# Reading a nanobody interface on inosine-5-monophosphate dehydrogenase

We start with a nanobody modeled against inosine-5-monophosphate dehydrogenase from Methylophilus, possibly a single domain of the enzyme. All structures and binding effects here are computed, and none has been tested experimentally.

Our target: MLISQIMTPEVIVASPNDTLRSAARTMLEHDLGILPICENDELIGMLSDRDITIRAVARGLSLDDTRISQLLGTEARYVFDDQTVEEAAHEMKQFQIRRLPVLDRENQLVGIISLADIVMTDETAATEALAGISQPA

Our starting nanobody, numbered sequentially rather than by an antibody scheme: QVQLVESGGGLVQAGGSLRLSCAASGSIFNALFMGWYRQAPGKQRELVAAIASNGRTLYADSVKGRFTISRDNAKNTVYLQMNSLKPGDTAVYYCNLMRTSAGRDYYYWGQGTQVTVSS

Co-folded model of the target and the binder:
Amino acid sequence: MLISQIMTPEVIVASPNDTLRSAARTMLEHDLGILPICENDELIGMLSDRDITIRAVARGLSLDDTRISQLLGTEARYVFDDQTVEEAAHEMKQFQIRRLPVLDRENQLVGIISLADIVMTDETAATEALAGISQPA
Amino acid sequence: QVQLVESGGGLVQAGGSLRLSCAASGSIFNALFMGWYRQAPGKQRELVAAIASNGRTLYADSVKGRFTISRDNAKNTVYLQMNSLKPGDTAVYYCNLMRTSAGRDYYYWGQGTQVTVSS
Repeated sequence: MLISQIMTPEVIVASPNDTLRSAARTMLEHDLGILPICENDELIGMLSDRDITIRAVARGLSLDDTRISQLLGTEARYVFDDQTVEEAAHEMKQFQIRRLPVLDRENQLVGIISLADIVMTDETAATEALAGISQPA
Repeated sequence: QVQLVESGGGLVQAGGSLRLSCAASGSIFNALFMGWYRQAPGKQRELVAAIASNGRTLYADSVKGRFTISRDNAKNTVYLQMNSLKPGDTAVYYCNLMRTSAGRDYYYWGQGTQVTVSS
């Protein structure tokens, strides 16, 4: 089973030049805990509500004056839409992550695959992904 | 916040049966999955069985055909029926619940219940 068959294909994203307040409002409006960050349809990172709390709010940074790019790391983990669901589950287990951005082979963001998607559709991949929940970091 | 309490563990002879229960302090209606993990002395915690919100069940190969997971949403409880028990099933059994929203996962663990299978 391919990732493209079960992924969520319409993804709410933000720009690295957006403010943290804008990002937080987007998370509130769409009930999201994590937000892919794209520039020209290319994935450049992920931002979580925890990142905003720990890396900005705890440091006293202004949410109106701080840009998403100031909180991003140097690399994002992803999978391709033509990969298998088992490959996604393996990545989730290996790196202890439960959501992966999905790219096409032109490196454009085309969706998100989650542990929830896998659990609902593929027994073998779900078993591997669920086994990863209990492993230490 | 959901609290999970396991019960039904104990000592049983090989070939015997036990039924584990996991009672949740809140509604499990929206739980994406609930499951049972176990940890034997000196080993890593491993998946035993899980049940998804759509009723799909998953089992470790070592327990297929012997164990049955089920859920009762009205009682906010998940069950693990363990038949044909072997000494290798001896472990602490932990209940787990995953709840999800559009962009977040919440995981809850019980404190565990001891299962001991004697030869």

The binder's CDR1 and CDR2 rest against the target's helical surface, from Ala116 to Leu130. Its framework meets target Leu130, Ile133 and Ser134. In CDR3, binder Arg104 and Asp105 form salt bridges with target Asp49 and Arg99, respectively.

## 1. Position 56 in CDR2

We begin with p.Arg56Glu, at an arginine that only grazes target Val119, Met120 and Thr121. Applied to the starting design, it is predicted to disfavor binding.

The variant has no reliable pose. Perhaps a negative charge is unwelcome so near the target's acidic Asp122 and Glu123. We keep arginine.

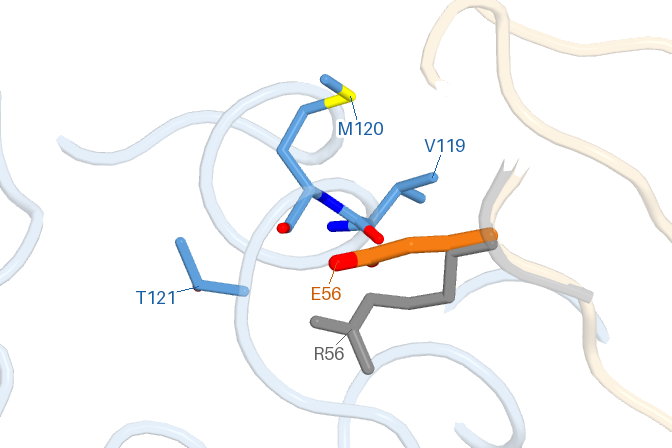
Here p.Arg56Glu is laid onto the earlier pose near target Val119, Met120 and Thr121, with the old side chain gray, the new one orange and target residues blue. Here and below, any dashes link polar atoms that lie close in one sampled model; a bond that most other predictions lack is treated as absent in the text.

## 2. Position 33 in CDR1

Binder Phe33 packs against target Leu130 and Ile133, and p.Phe33Tyr gives its ring a hydroxyl. Our calculations indicate that this disfavors complex formation.

The binder cannot be placed with confidence. Burying a hydroxyl may carry a cost in this particular design, but we have no contacts to confirm it. Phenylalanine stays.

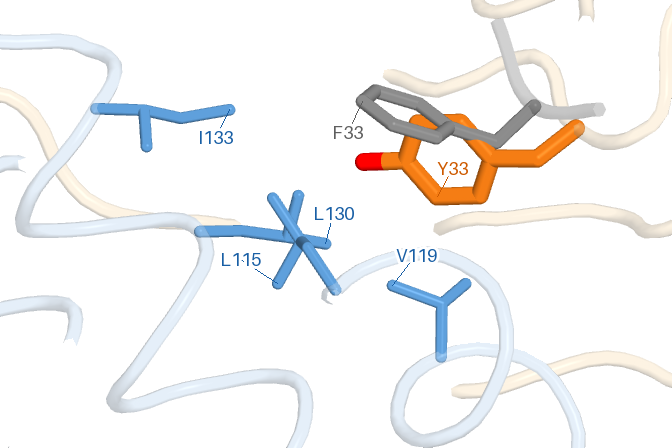
We see p.Phe33Tyr with target Leu115, Val119, Leu130 and Ile133.

## 3. Position 52 in CDR2

Binder Ala52 just brushes target Val119 and Met120. The substitution p.Ala52Trp is expected to weaken binding.

Again, no dependable pose emerges. The indole is probably too large for the space, so we retain alanine.

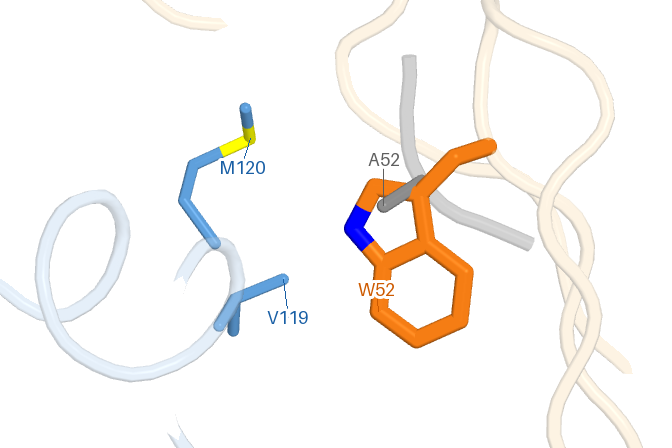
This view shows p.Ala52Trp beside target Val119 and Met120.

## 4. Position 107 in CDR3

Now consider p.Tyr107Leu. The tyrosine hydrogen-bonds to target Arg98 and packs against both it and Ile133. Carrying leucine, the binder is predicted to bind better than the best design so far.

Leu107 keeps only the Ile133 contact, but binder Tyr37 now reaches target Ile133, and binder Met98 meets target Arg98. The smaller side chain may let its neighbors settle closer, outweighing the lost hydrogen bond. We carry Leu107 forward.

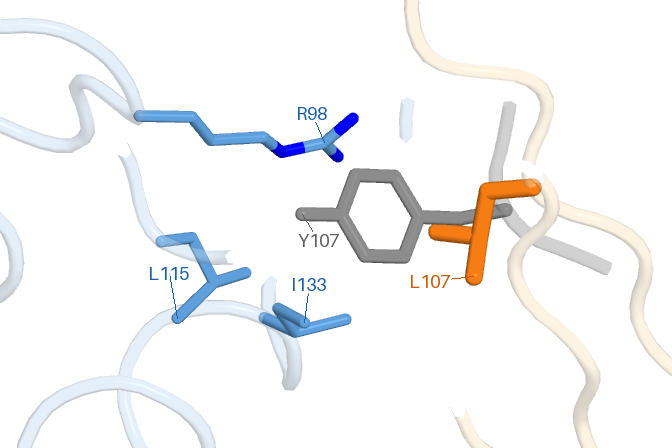
Target Arg98, Leu115 and Ile133 are drawn around p.Tyr107Leu.

## 5. Position 33 in CDR1

With p.Phe33Trp, we enlarge the ring that lies against target Leu130 and Ile133. Next to the best design so far, this variant is predicted to bind worse.

Trp33 holds Leu130 but exchanges Ile133 for Val119, and binder Leu47 loses contact with target Thr127. The double ring may disturb the surrounding fit. We leave it behind.

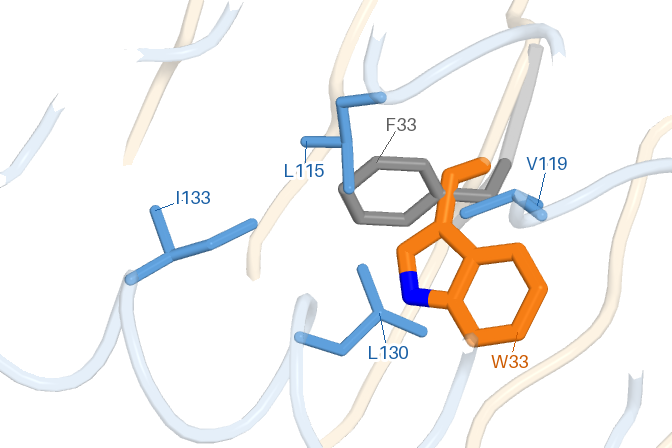
Here p.Phe33Trp appears with target Leu115, Val119, Leu130 and Ile133.

## 6. Positions 33 and 101

This variant pairs p.Phe33Tyr with p.Ser101Thr in CDR3. The phenylalanine contacts target Leu130 and Ile133, while the serine hydrogen-bonds to target Asp31. Applied to the best design so far, the pair is predicted to favor binding.

Both positions keep those contacts, and the backbones of binder Thr101 and Ala102 add hydrogen bonds to target Arg99. Binder Arg104 gains a salt bridge with target Asp31 and packing against target Leu32.

Branched threonine may steady the loop. But remember that Tyr33 alone fared worse before Leu107 was present, so context apparently matters, and we cannot divide the credit. Both substitutions go forward.

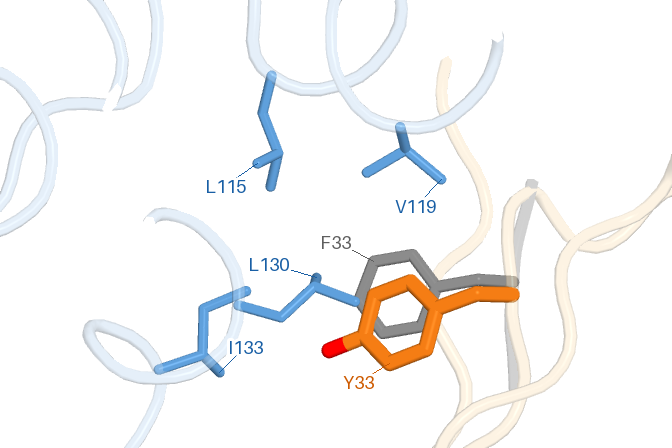
We see p.Phe33Tyr among target Leu115, Val119, Leu130 and Ile133.

## 7. Positions 32, 53, 96 and 103

Next come p.Leu32Gln, p.Ser53Met, p.Asn96Thr and p.Gly103Glu. Binder Leu32, in CDR1, lies on target Ala116, Val119 and Met120, while Ser53 and Asn96 skim target Met120 and Ile133, respectively. Gly103, in CDR3, shares a backbone hydrogen bond with target Gly33. Our calculations indicate that the combination strongly disfavors complex formation.

There is no trustworthy pose. Polar glutamine on a hydrophobic patch and the loss of a flexible glycine are both suspects. We adopt none of these.

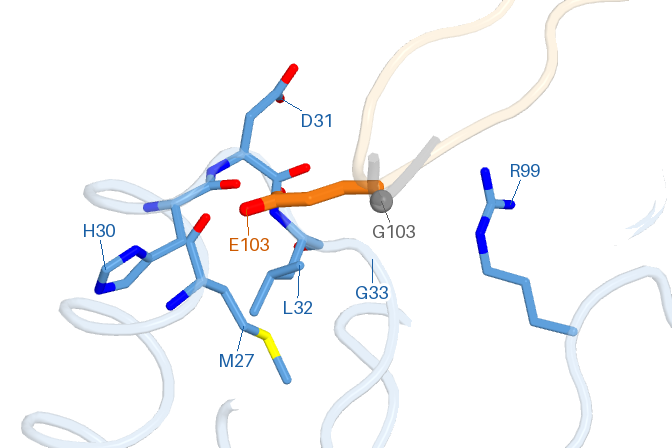
Here p.Gly103Glu is laid onto the earlier pose near target Asp31, Leu32, Gly33 and Arg99.

## 8. Positions 56, 59, 98 and 103

We combine p.Arg56Met, p.Tyr59His, p.Met98Phe and p.Gly103Glu. In CDR2, Arg56 grazes target residues 119 to 121, and Tyr59 grazes target Thr127. In CDR3, Met98 packs against target Arg98 and Leu115, and Gly103 bonds to the target's Gly33 backbone. Together, the substitutions are expected to weaken binding greatly.

The placement is again uncertain. Glu103 recurs from the previous variant and could repel target Asp31, though a rigid ring at 98 might also fit poorly. The set is dropped.

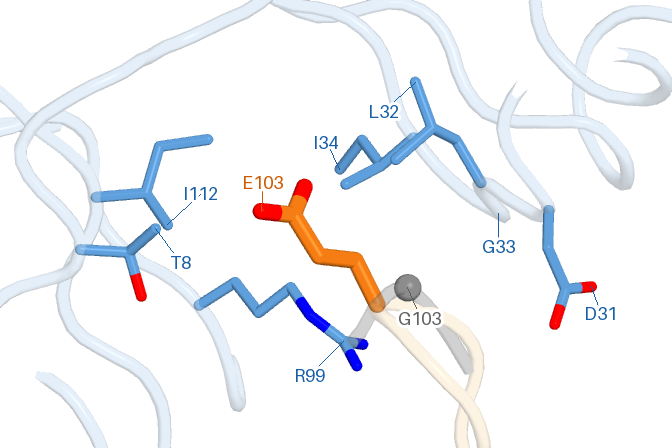
This close-up shows p.Gly103Glu with target Asp31, Gly33, Ile34 and Arg99.

## 9. Positions 32 and 105

Take p.Leu32Lys with p.Asp105Glu. The leucine covers target Ala116, Val119 and Met120, and the CDR3 aspartate forms salt bridges with target Arg98 and Arg99. Carrying both substitutions, the binder is predicted to bind far worse than the best design so far.

No convincing pose remains. Lysine brings charge to a nonpolar surface, and the longer glutamate may misalign the salt bridges. Either could be responsible, and we keep neither.

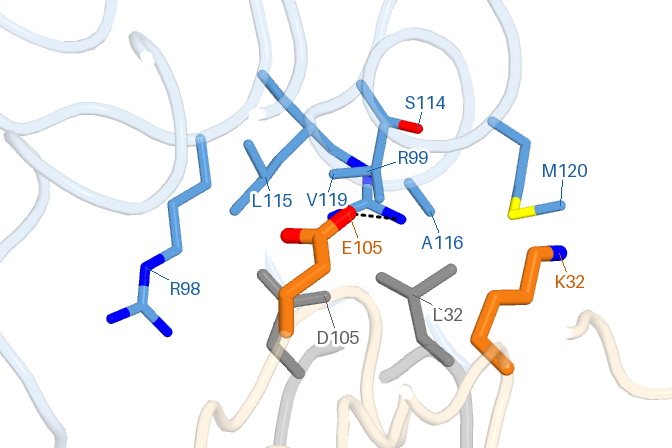
We see p.Asp105Glu and p.Leu32Lys with target Arg98, Arg99, Ala116, Val119 and Met120.

## 10. Position 52 in CDR2

We return to Ala52, in marginal contact with target Val119, and make p.Ala52Val. Next to the best design so far, this variant is predicted to bind better.

Valine packs properly against Val119. Elsewhere, binder Arg104 gains a hydrogen bond to the target's Leu32 backbone, while binder Trp109 loses target Ile133. Valine plausibly fills a small gap that tryptophan overfills. We keep it.

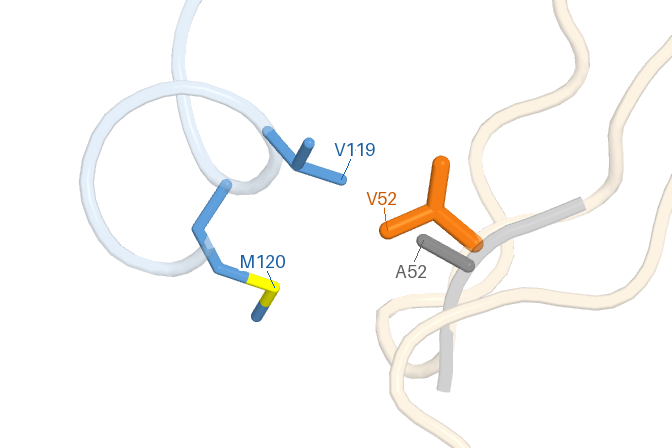
Target Val119 and Met120 are shown beside p.Ala52Val.

## 11. Positions 29, 31, 56 and 100

Here we have p.Phe29Asp, p.Ala31Leu, p.Arg56Thr and p.Thr100Ser. The first two sit in CDR1 without lasting target contacts. Binder Arg56 now rests against target Glu123, and Thr100, in CDR3, against target Ala116. Applied to the best design so far, this set is predicted to favor binding.

Asp29 and Leu31 still make no steady contact. Thr56 keeps Glu123, Ser100 only brushes target Arg99 and Ala116, and binder Trp109 regains target Ile133. These modest shifts do not clearly explain the gain. All four go forward together.

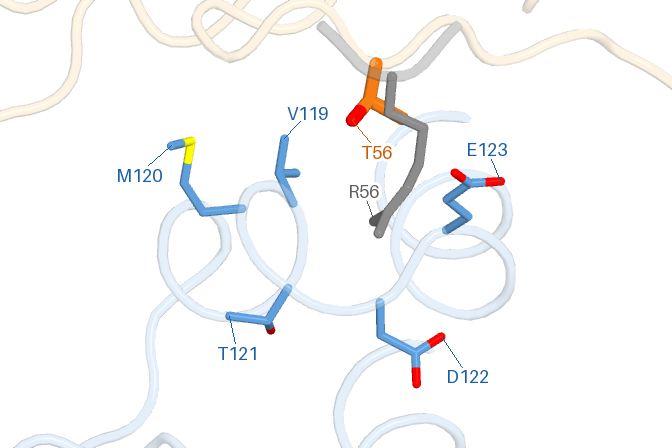
This view shows p.Arg56Thr along target Val119 through Glu123.

## 12. Positions 32, 33, 101 and 103

Now we make p.Leu32Ile, p.Tyr33Val, p.Thr101Val and p.Gly103Asp. Binder Leu32 covers target Ala116, Val119 and Met120, and Tyr33 meets target Leu130. The backbones of Thr101 and Gly103 bond to target Arg99 and Gly33, respectively. Our calculations indicate that these substitutions strongly disfavor complex formation.

Ile32 and Val33 preserve their partners, and Asp103 touches target Leu32 and hydrogen-bonds to Gly33 and Arg99. However, binder positions 101 and 102 lose their bonds to Arg99, while binder Asn54 and Met98 lose target Met120 and Arg98, respectively. CDR3 may be reseated unfavorably. We discard the set.

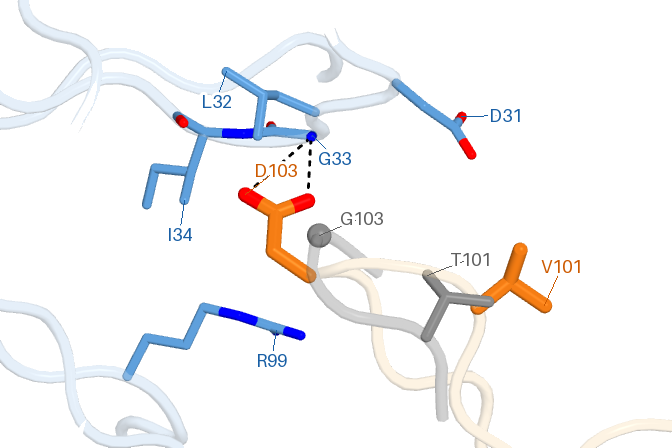
We see p.Gly103Asp and p.Thr101Val with target Asp31, Leu32, Gly33 and Arg99.

## 13. Positions 33, 100, 103 and 106

This variant carries p.Tyr33Asp, p.Ser100Leu, p.Gly103Lys and p.Tyr106Ile. Tyr33 contacts target Leu130, and Gly103 bonds to target Gly33. Ser100 lightly touches target Arg99 and Ala116, as Tyr106 does target Asp31. The combination is expected to weaken binding substantially.

Leu100 packs against target Leu115, Ala116 and Val119, but binder Leu32 loses its whole patch, suggesting competition for space. Asp33 gives up Leu130, which binder Met98 now touches, and Ile106 has no steady partner. Lys103 adds contacts with target residues 30 to 32, apparently without compensating. None is retained.

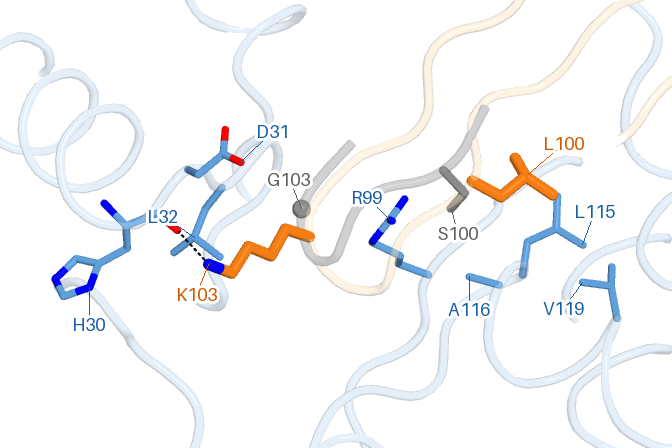
Here p.Gly103Lys and p.Ser100Leu appear with target His30, Asp31, Leu32, Leu115, Ala116 and Val119.

## 14. Position 103 in CDR3

On its own, p.Gly103Ser replaces the glycine whose backbone pairs with target Gly33. Carrying it, the binder is predicted to bind worse than the best design so far.

Serine instead bonds to the target's Asp31 backbone and touches target Leu32. Meanwhile, binder Arg104 loses its packing on target Asp31, Leu32 and Gly33. Even a small side chain seems to upset this loop, consistent with every other replacement here. Glycine stays.

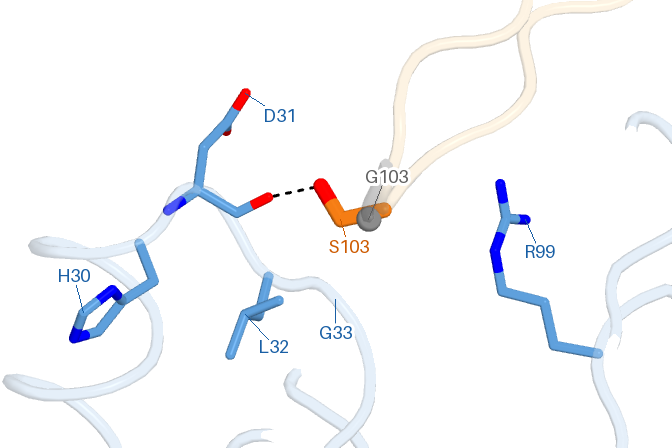
This close-up shows p.Gly103Ser with target Asp31, Leu32, Gly33 and Arg99.

## 15. Positions 33, 58, 59 and 107

Consider p.Tyr33Phe, p.Leu58Met, p.Tyr59His and p.Leu107Tyr. Binder Tyr33 contacts target Leu130, and Leu107 contacts target Ile133. In CDR2, Leu58 lies on target Glu123 and Ala126, and Tyr59 skims target Thr127. Next to the best design so far, this variant is predicted to bind far worse.

Phe33 adds Ile133, Met58 trades Glu123 for Leu130, and His59 has no stable contact. Tyr107 recovers its hydrogen bond to target Arg98, but binder Met98 loses that arginine. This mirrors variant 4, so tyrosine may again crowd its neighbor, though the other substitutions could contribute. We keep none.

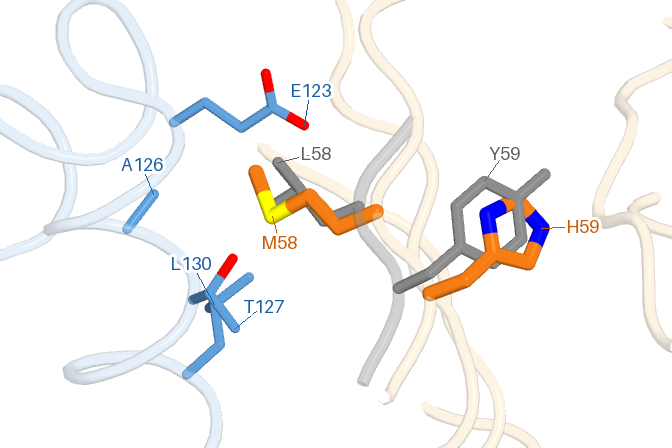
We see p.Leu58Met and p.Tyr59His with target Glu123, Ala126, Thr127 and Leu130.

## What this target asks of a binder

The best design overall is variant 11: QVQLVESGGGLVQAGGSLRLSCAASGSIDNLLYMGWYRQAPGKQRELVAAIVSNGTTLYADSVKGRFTISRDNAKNTVYLQMNSLKPGDTAVYYCNLMRSTAGRDYLYWGQGTQVTVSS

It has a confidently modeled interface and is predicted to bind far better than the start. It carries p.Phe29Asp, p.Ala31Leu, p.Phe33Tyr, p.Ala52Val, p.Arg56Thr, p.Thr100Ser, p.Ser101Thr and p.Tyr107Leu.

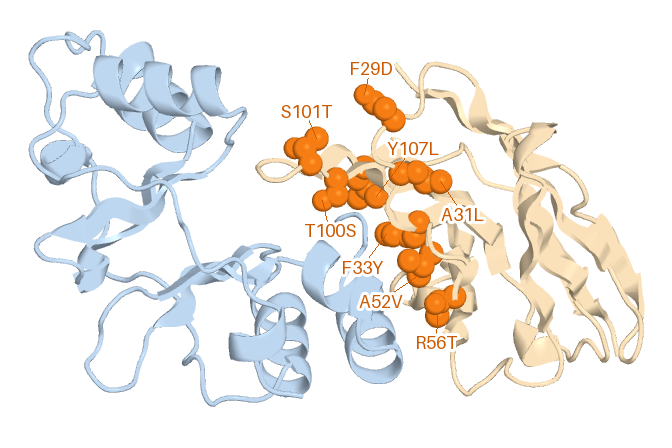
The whole complex shows the target in pale blue, the binder in pale orange and side chains that differ from the start as orange spheres.

Along the target's helices, the predictions favor hydrophobic side chains of measured size: binder Leu32 and Val52 at target Val119, Leu58 at Ala126, and a single aromatic ring at position 33 against Leu130. Around target Ile133, they favor leucine at 107, supported by framework Tyr37 and Trp109, with flexible Met98 reaching target Arg98 and Leu115.

At the polar edge, they favor a CDR3 that keeps its backbone bonds, from binder Thr101 and Ala102 to target Arg99 and from Gly103 to target Gly33. Complementary charges complete the fit, with binder Arg104 facing target Asp31 and Asp49, and binder Asp105 facing target Arg99.

The predictions argue against tryptophan at 33 or 52, glutamate at 56, and replacing Gly103. More tentatively, since these appear only in combinations, they discourage polar or charged residues at 32, aspartate at 33 and bulk at 100. Here, a new contact seems most useful when it leaves its neighbors well seated.